# Design review: a minibinder against a Crp/Fnr family regulator

The target was a putative transcriptional regulator of the Crp/Fnr family from Alphaproteobacteria. The site combined a helical face of mixed nonpolar and charged residues with a largely nonpolar patch of strands and loops. The binder was a helical miniprotein of 92 residues.

Target sequence: MILTGWAARYKSLADGRRQIVNFVLPGDTCDAQIYLLERLDHSIAALTSISYAELDRDRFESLLAADRRLAEALWCETLSNAAIQREWTLNLGRRDAFERVAHLLCEVMARLRVVGLIDGNSCAFPITQMDLADATGLSVVHVNRTLQELRSAGLIVLRDRTLTIRDPEALMDAALFDPDYLHYVSTD

Starting binder sequence: MSDRELVRLIFRIYRKVVQALRLIAIGERRPLSDEEFERLKELSEEAVELQNEYIREKGEEPSDAVRDFFEEIAEYIRRGVEETRRRRERAR

In silico complex, binder last:
Amino acid sequence: MILTGWAARYKSLADGRRQIVNFVLPGDTCDAQIYLLERLDHSIAALTSISYAELDRDRFESLLAADRRLAEALWCETLSNAAIQREWTLNLGRRDAFERVAHLLCEVMARLRVVGLIDGNSCAFPITQMDLADATGLSVVHVNRTLQELRSAGLIVLRDRTLTIRDPEALMDAALFDPDYLHYVSTD
Amino acid sequence: MSDRELVRLIFRIYRKVVQALRLIAIGERRPLSDEEFERLKELSEEAVELQNEYIREKGEEPSDAVRDFFEEIAEYIRRGVEETRRRRERAR
């Protein structure tokens, strides 16, 4: 489990082109499914310096066997991650650059809100424009232009590794963002 | 309490524990502010209260594995609170 900093789940093509397929944010688990699957089907890398907490594998397995509600909670987290993956597929397939970047910002804010890591409409946003490019399937130049458009529209401030959403409803509308897919993330 | 409600309670416990552990980790790098330290103490108490609620609402005696894990988490956070207090005192 990550406590501070961000990581990314990614895959690379043989020529080195990287696609980030999800973020691992503070409060997210990195490798919970590995106790069933023996190995991950993707790579994980720190995007910042990170700190994390570990649970011994044998202890983890004993807890899941001892209380079916703990196993059900893990399944809920897994289902939520799958829903996020479906939404990222929708981003890459159907949202334009403006919608895609705006949507990712909305999603990150919603995910951090659940674990109490926001301050009003602000959160840490410590990743580079290259990281955003690799998450959104856009060039770095296109990401840079899109962020400038979002700032000029008065929707965001992105400064000093901090994101502020100035008008949350307007950004959600611009992104075509519906938080319904964030089932267990939003069930608080 | 239904299974869904018990799972939601597990997520509430998890969220309090994550927030507490995060503040402890930050406190290892720099002194926490007064507000941050008060929040850490609140989170420690809230996590224990939710753990106790889960045990009561489950309606079954918890296994030794679950009971020991809950106690270990609570003790780890309590020690983290005390160590954080000491670091803040040394920084003054």

At the start, the binder's first helix ran from target Arg69 and Ala73 to the patch around target Met1, Leu3 and Leu117. Its second helix reached target Asp67, and its third lay against target Leu55, Arg59 and Leu63. All structures and binding effects here were predicted by a model, not observed in experiments. Each variant was compared with its parent, the best design up to that point.

## 1. Asparagine in place of Arg12

Binder Arg12, on the first helix, had no steady contact with the target. With asparagine there, predicted affinity stayed about the same. Asn12 found no partner either, although binder Arg8 now touched target Val185. The position seemed to contribute little, and the parent was kept.

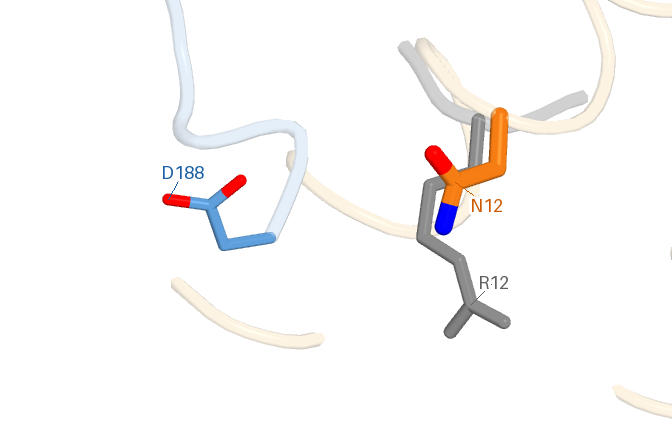
Asparagine (orange) in place of binder Arg12 (gray), with target Asp188 (blue). Dashes in these pictures mark polar contacts in a single prediction; only those that persist from model to model count as bonds in the text.

## 2. Arginine in place of Lys58

Binder Lys58, on the second helix, formed a salt bridge with target Asp67. The arginine variant ranked about level with the parent and was not adopted. Arg58 kept the bridge but sat near the like charge of target Arg69, while binder Val66 gained contact with target Ala66. Exchanging one positive side chain for another apparently offered no net benefit.

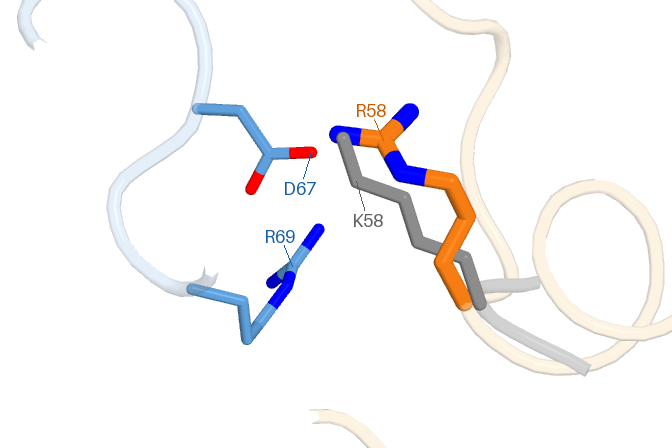
Arginine in place of binder Lys58, with target Asp67 and Arg69.

## 3. Histidine in place of Phe69

On the third helix, binder Phe69 rested against target Leu55, Arg59 and Leu63. Computed binding went down when histidine replaced it. His69 still met both leucines but no longer reached Arg59. A smaller, more polar ring was probably a poorer cover for this greasy surface.

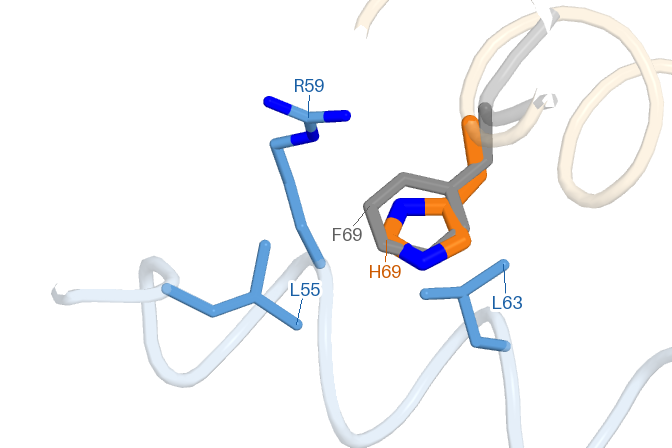
Histidine in place of binder Phe69, with target Leu55, Arg59 and Leu63.

## 4. Isoleucine in place of Val7

Binder Val7, early in the first helix, touched target Ala73. Lengthening it to isoleucine had a neutral predicted effect, so valine stayed. Ile7 reached target Glu72 and Cys76 as well as Ala73, suggesting that there was room for an extra carbon but little reward for it.

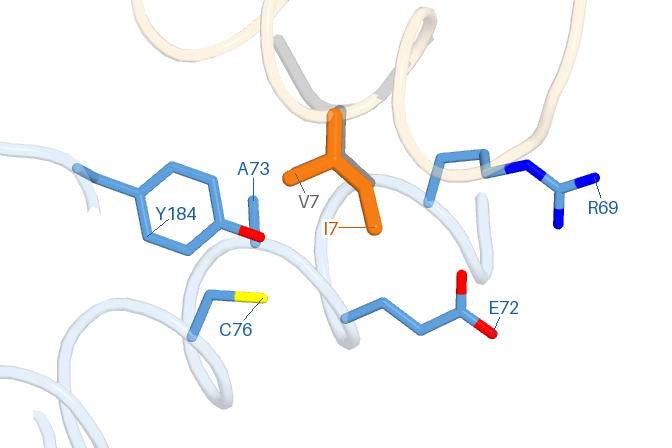
Isoleucine in place of binder Val7, with target Glu72, Ala73 and Cys76 among the residues shown.

## 5. Tyrosine in place of Phe11, alanine in place of Tyr14, threonine in place of Ala25

All three changes lay on the binder's first helix. Phe11 contacted target Ala73, Cys76 and Tyr184. Tyr14 lay against target Met1 and Gly27 and hydrogen-bonded to the Gly27 backbone, while Ala25 only grazed target Leu3 and Ser51.

The modelled interface deteriorated. Tyr11 made hydrogen bonds to the backbone of target Ala73 and Glu77, Thr25 remained marginal, and binder Tyr54 gained contact with target Arg69, but Ala14 had no steady partner. Losing the ring and hydroxyl of Tyr14 was a plausible cause, though that change was never tested alone.

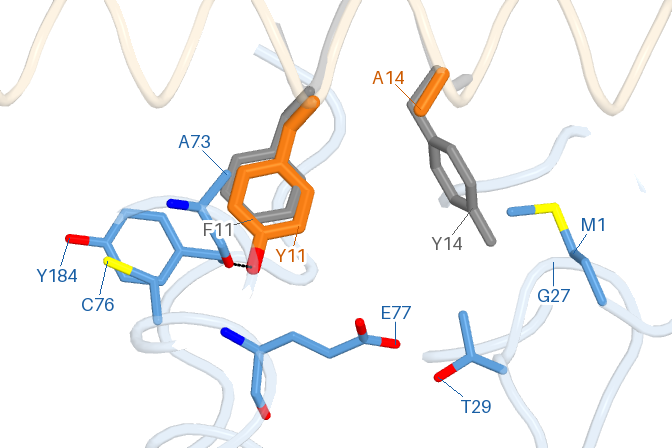
Tyrosine in place of binder Phe11 and alanine in place of Tyr14, with target Met1, Gly27, Ala73, Cys76 and Glu77.

## 6. Leucine in place of Phe11

This change removed the binder ring that lay on target Ala73, Cys76 and Tyr184. Computed binding hardly moved, and the parent stood. Leu11 touched target Ala73 and Val185, while binder Val7 and Arg8 picked up target Glu72 and Val185, respectively. An aromatic ring seemed dispensable here, perhaps because nearby packing compensated.

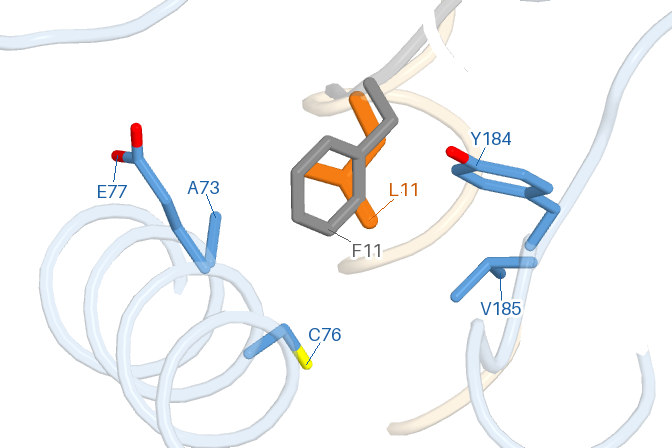
Leucine in place of binder Phe11, with target Ala73, Cys76, Tyr184 and Val185.

## 7. Glutamate in place of Arg22

Binder Arg22, late in the first helix, leaned on target Leu117. With glutamate there, predicted affinity decreased sharply. Glu22 still touched Leu117. Binder Val18 lost target Met1, while binder Phe11 and Gln19 gained target Val185 and Gly116, respectively. These small shifts did not explain so large a loss, although the reversed charge or shorter reach may have mattered.

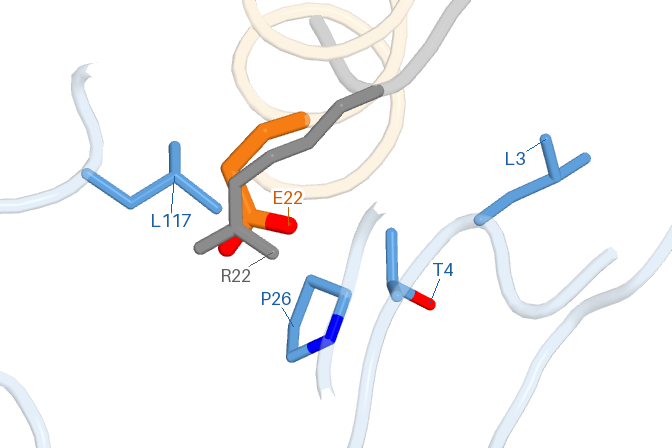
Glutamate in place of binder Arg22, with target Leu3, Thr4, Pro26 and Leu117.

## 8. Serine in place of Val18, tyrosine in place of Arg22, asparagine in place of Val66

In the parent, binder Val18 touched target Met1 and Gly27, Arg22 met target Leu117, and Val66 on the third helix lay against target Asp67. The variant ranked far lower. It could not be placed reliably on the target, so its contacts were unknown. Making two valines polar may have weakened the packing, but their effects could not be separated from the loss of Arg22.

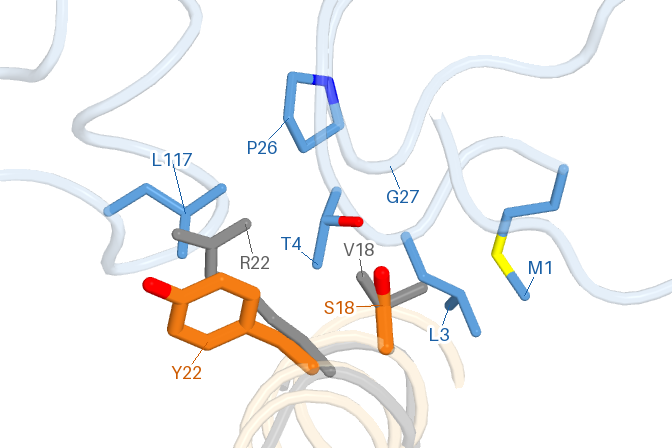
Tyrosine in place of binder Arg22 and serine in place of Val18, laid onto the parent's pose, with target Met1, Leu3, Gly27 and Leu117.

## 9. Tyrosine in place of Phe69

This change added a hydroxyl to the binder ring covering target Leu55, Arg59 and Leu63. The predicted effect was negative. Tyr69 kept the same partners, so the contacts alone gave no explanation. Taken with the histidine variant, the result suggested that this patch disfavored polar atoms, which are costly to remove from water without a bonding partner.

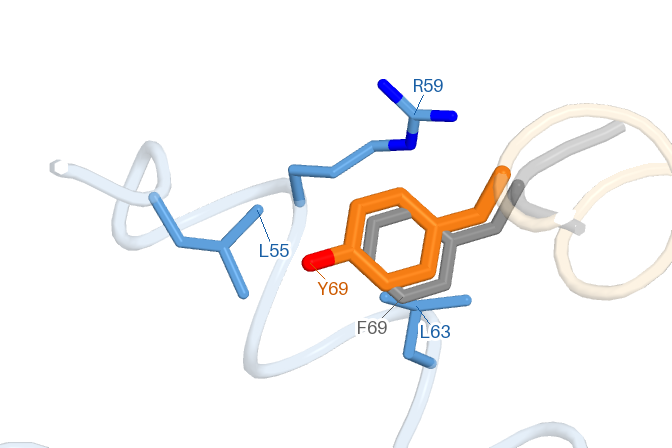
Tyrosine in place of binder Phe69, with target Leu55, Arg59 and Leu63.

## 10. Leucine in place of Lys58

Here an uncharged side chain replaced the binder lysine that paired with target Asp67. Predicted affinity increased, and this variant became the parent. The salt bridge was gone and Leu58 only brushed target Arg69, so new packing did not account for the gain. Removing a positive charge near Arg69 may have been worth more than the bridge.

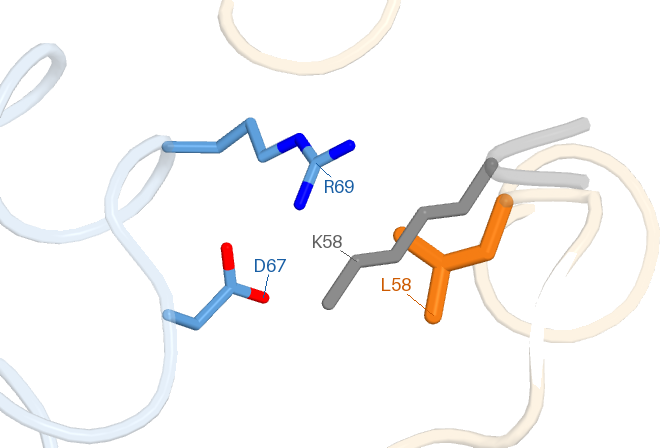
Leucine in place of binder Lys58, with target Asp67 and Arg69.

## 11. Phenylalanine in place of Leu58

The new parent's Leu58 made only glancing contact with target Arg69. Enlarging it to phenylalanine sent computed binding down, so leucine was retained. Phe58 lay against target Asp67, and the parent's salt bridge between binder Glu60 and target Arg69 disappeared. The bulky ring may have shielded a charged group from water while disturbing a useful ion pair.

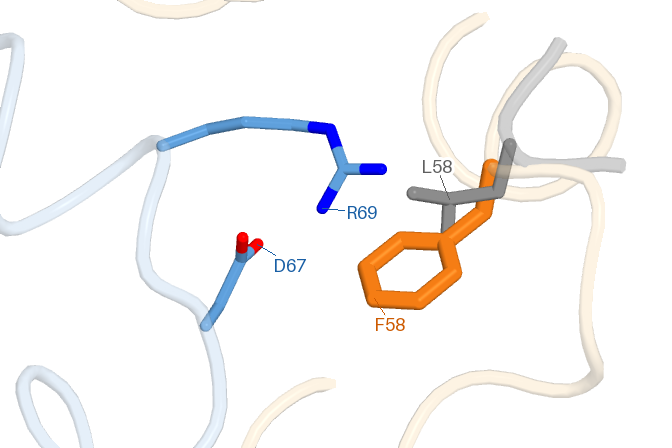
Phenylalanine in place of binder Leu58, with target Asp67 and Arg69.

## 12. Methionine in place of Phe11, isoleucine in place of Leu21, leucine in place of Ala65

Binder Phe11 contacted target Ala73, Cys76 and Tyr184, and Leu21 rested on target Leu3. Ala65, on the binder's third helix, scarcely reached target Leu63 and Ala66.

The variant ranked about the same, and none of its changes was carried forward. Met11 kept only Cys76, Ile21 still met Leu3, and Leu65 settled against target Ser62 and Ala66. Among other shifts, binder Val66 lost target Asp67. Gains and losses may have cancelled, or each change may have mattered little.

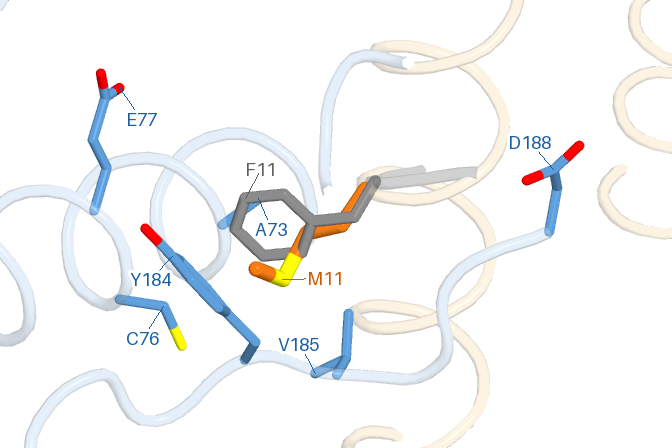
Methionine in place of binder Phe11, with target Ala73, Cys76 and Tyr184 among the residues shown.

## 13. Phenylalanine in place of Val18

Binder Val18 faced the strand and loop patch, touching target Met1 and Gly27. The modelled interface improved with phenylalanine, and the change joined Leu58 in the parent. Phe18 kept both partners and extended to target Leu3, Pro26, Val115 and Leu117. Binder Arg22 also gained a hydrogen bond to the backbone of target Leu3. The ring probably filled a nonpolar hollow that valine had left partly empty.

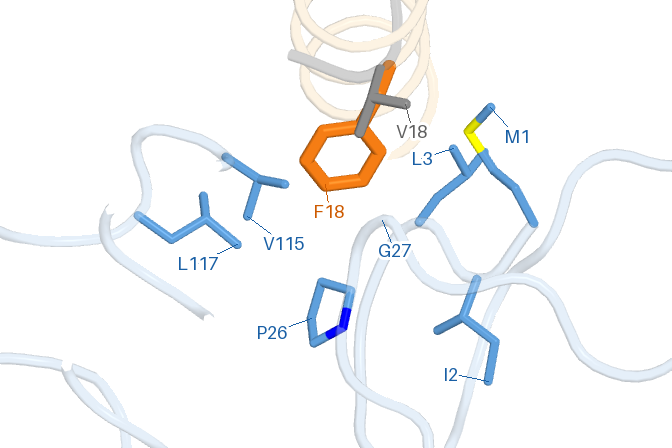
Phenylalanine in place of binder Val18, with target Met1, Leu3, Pro26, Gly27, Val115 and Leu117.

## 14. Histidine in place of Lys16

Binder Lys16 sat on the first helix without a lasting target contact. Histidine left predicted affinity essentially unchanged and was not kept. His16 likewise had no partner. The hydrogen bond from binder Arg22 to target Leu3 disappeared, which suggested that this bond alone was not decisive.

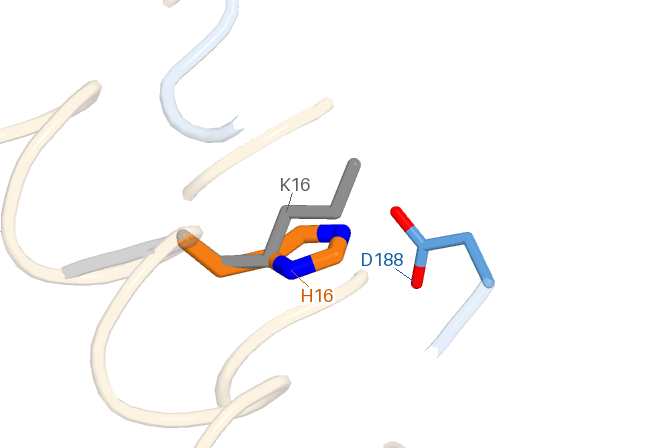
Histidine in place of binder Lys16, with target Asp188.

## 15. Aspartate in place of Ser44, leucine in place of Ala65, arginine in place of Tyr76

Neither Ser44 on the binder's second helix nor Tyr76 on its third had a steady target contact. Binder Ala65 lightly touched target Arg59, Leu63 and Ala66.

Computed binding went up, and all three changes entered the parent. Leu65 sat against target Ser62 and Ala66, Arg76 just reached target Ala53, and Asp44 had no partner. Binder Val66 lost target Asp67. The leucine's packing was the most visible gain, but the same change had appeared in variant 12 without a net benefit, so no single change could be credited.

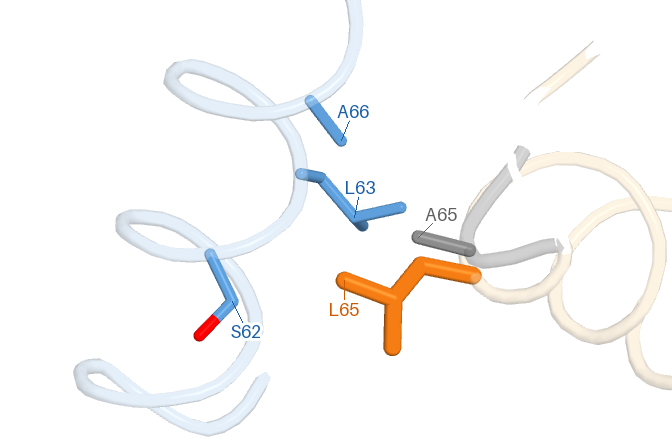
Leucine in place of binder Ala65, with target Ser62, Leu63 and Ala66.

## 16. Leucine in place of Phe11, glutamate in place of Arg29, arginine in place of Glu35

In this parent, binder Phe11 lay on target Ala73 and Cys76. Binder Arg29 and Glu35, on the first and second helices, had no stable target partners. The predicted effect was neutral, and the parent was retained. Leu11 only skimmed Ala73, while binder Val7 and Ile10 gained target Glu72 and Ala73, respectively. Neither reversed charge engaged the target, and position 11 again appeared tolerant.

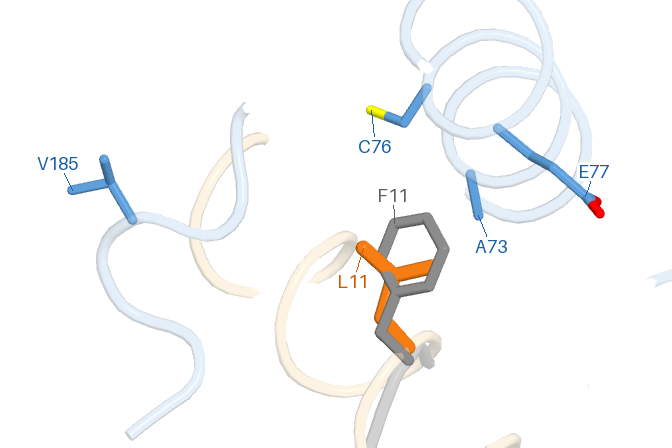
Leucine in place of binder Phe11, with target Ala73, Cys76, Glu77 and Val185.

## 17. Tyrosine in place of Pro62

Binder Pro62, in the loop before the third helix, made no steady target contact. The tyrosine variant ranked alongside the parent and was set aside. Tyr62 also stayed clear of the target. Binder Glu61 replaced Glu60 in the salt bridge to target Arg69, probably an even exchange.

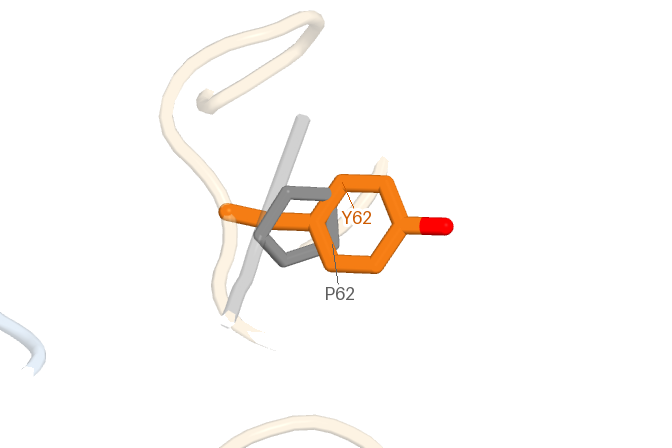
Tyrosine in place of binder Pro62, with no target residue close enough to be drawn.

## The final design and what the predictions favored

The best design was variant 15, with this sequence: MSDRELVRLIFRIYRKVFQALRLIAIGERRPLSDEEFERLKELDEEAVELQNEYIRELGEEPSDLVRDFFEEIAERIRRGVEETRRRRERAR

It carried Phe18, Asp44, Leu58, Leu65 and Arg76. It ranked far higher than the starting design, and its interface was predicted with confidence.

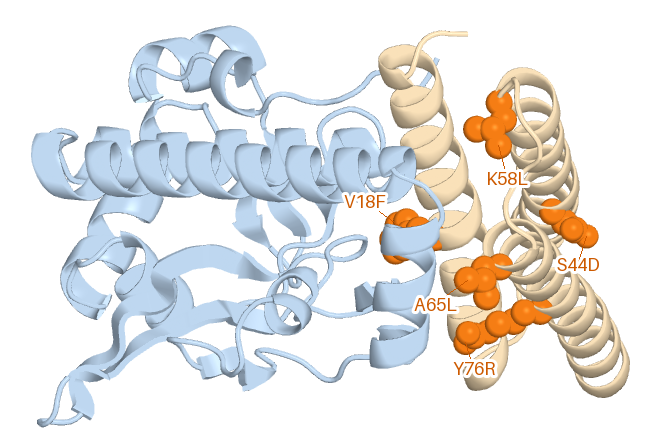
The final complex, with the target in pale blue, the binder in pale orange and the side chains that differ from the start as orange spheres.

The predictions favored a first helix that covered the target's strand and loop patch. That meant a large nonpolar ring at binder position 18, among target Met1, Leu3, Pro26, Val115 and Leu117, and arginine at position 22, beside target Leu3, Thr4 and Leu117. Binder Tyr14, bonded to the backbone of target Gly27, also looked worth keeping, though the evidence came from a combined variant.

Elsewhere on the binder, the predictions preferred phenylalanine at position 69, against target Leu55 and Leu63, and leucine over a positive or aromatic residue at position 58. Leucine at 65 fitted against target Ser62 and Ala66, but its own contribution remained unresolved. Salt bridges from binder Asp3, Glu60 and Glu72 to target Arg68, Arg69 and Arg59, respectively, completed the modelled interface, although those binder residues were never varied.

Binder positions 7 and 11 accepted other nonpolar side chains, and the changes at 12, 16 and 62 made little difference. The predictions argued against glutamate at 22, a polar ring at 69 and phenylalanine at 58, and less certainly against small side chains at 14 or 18.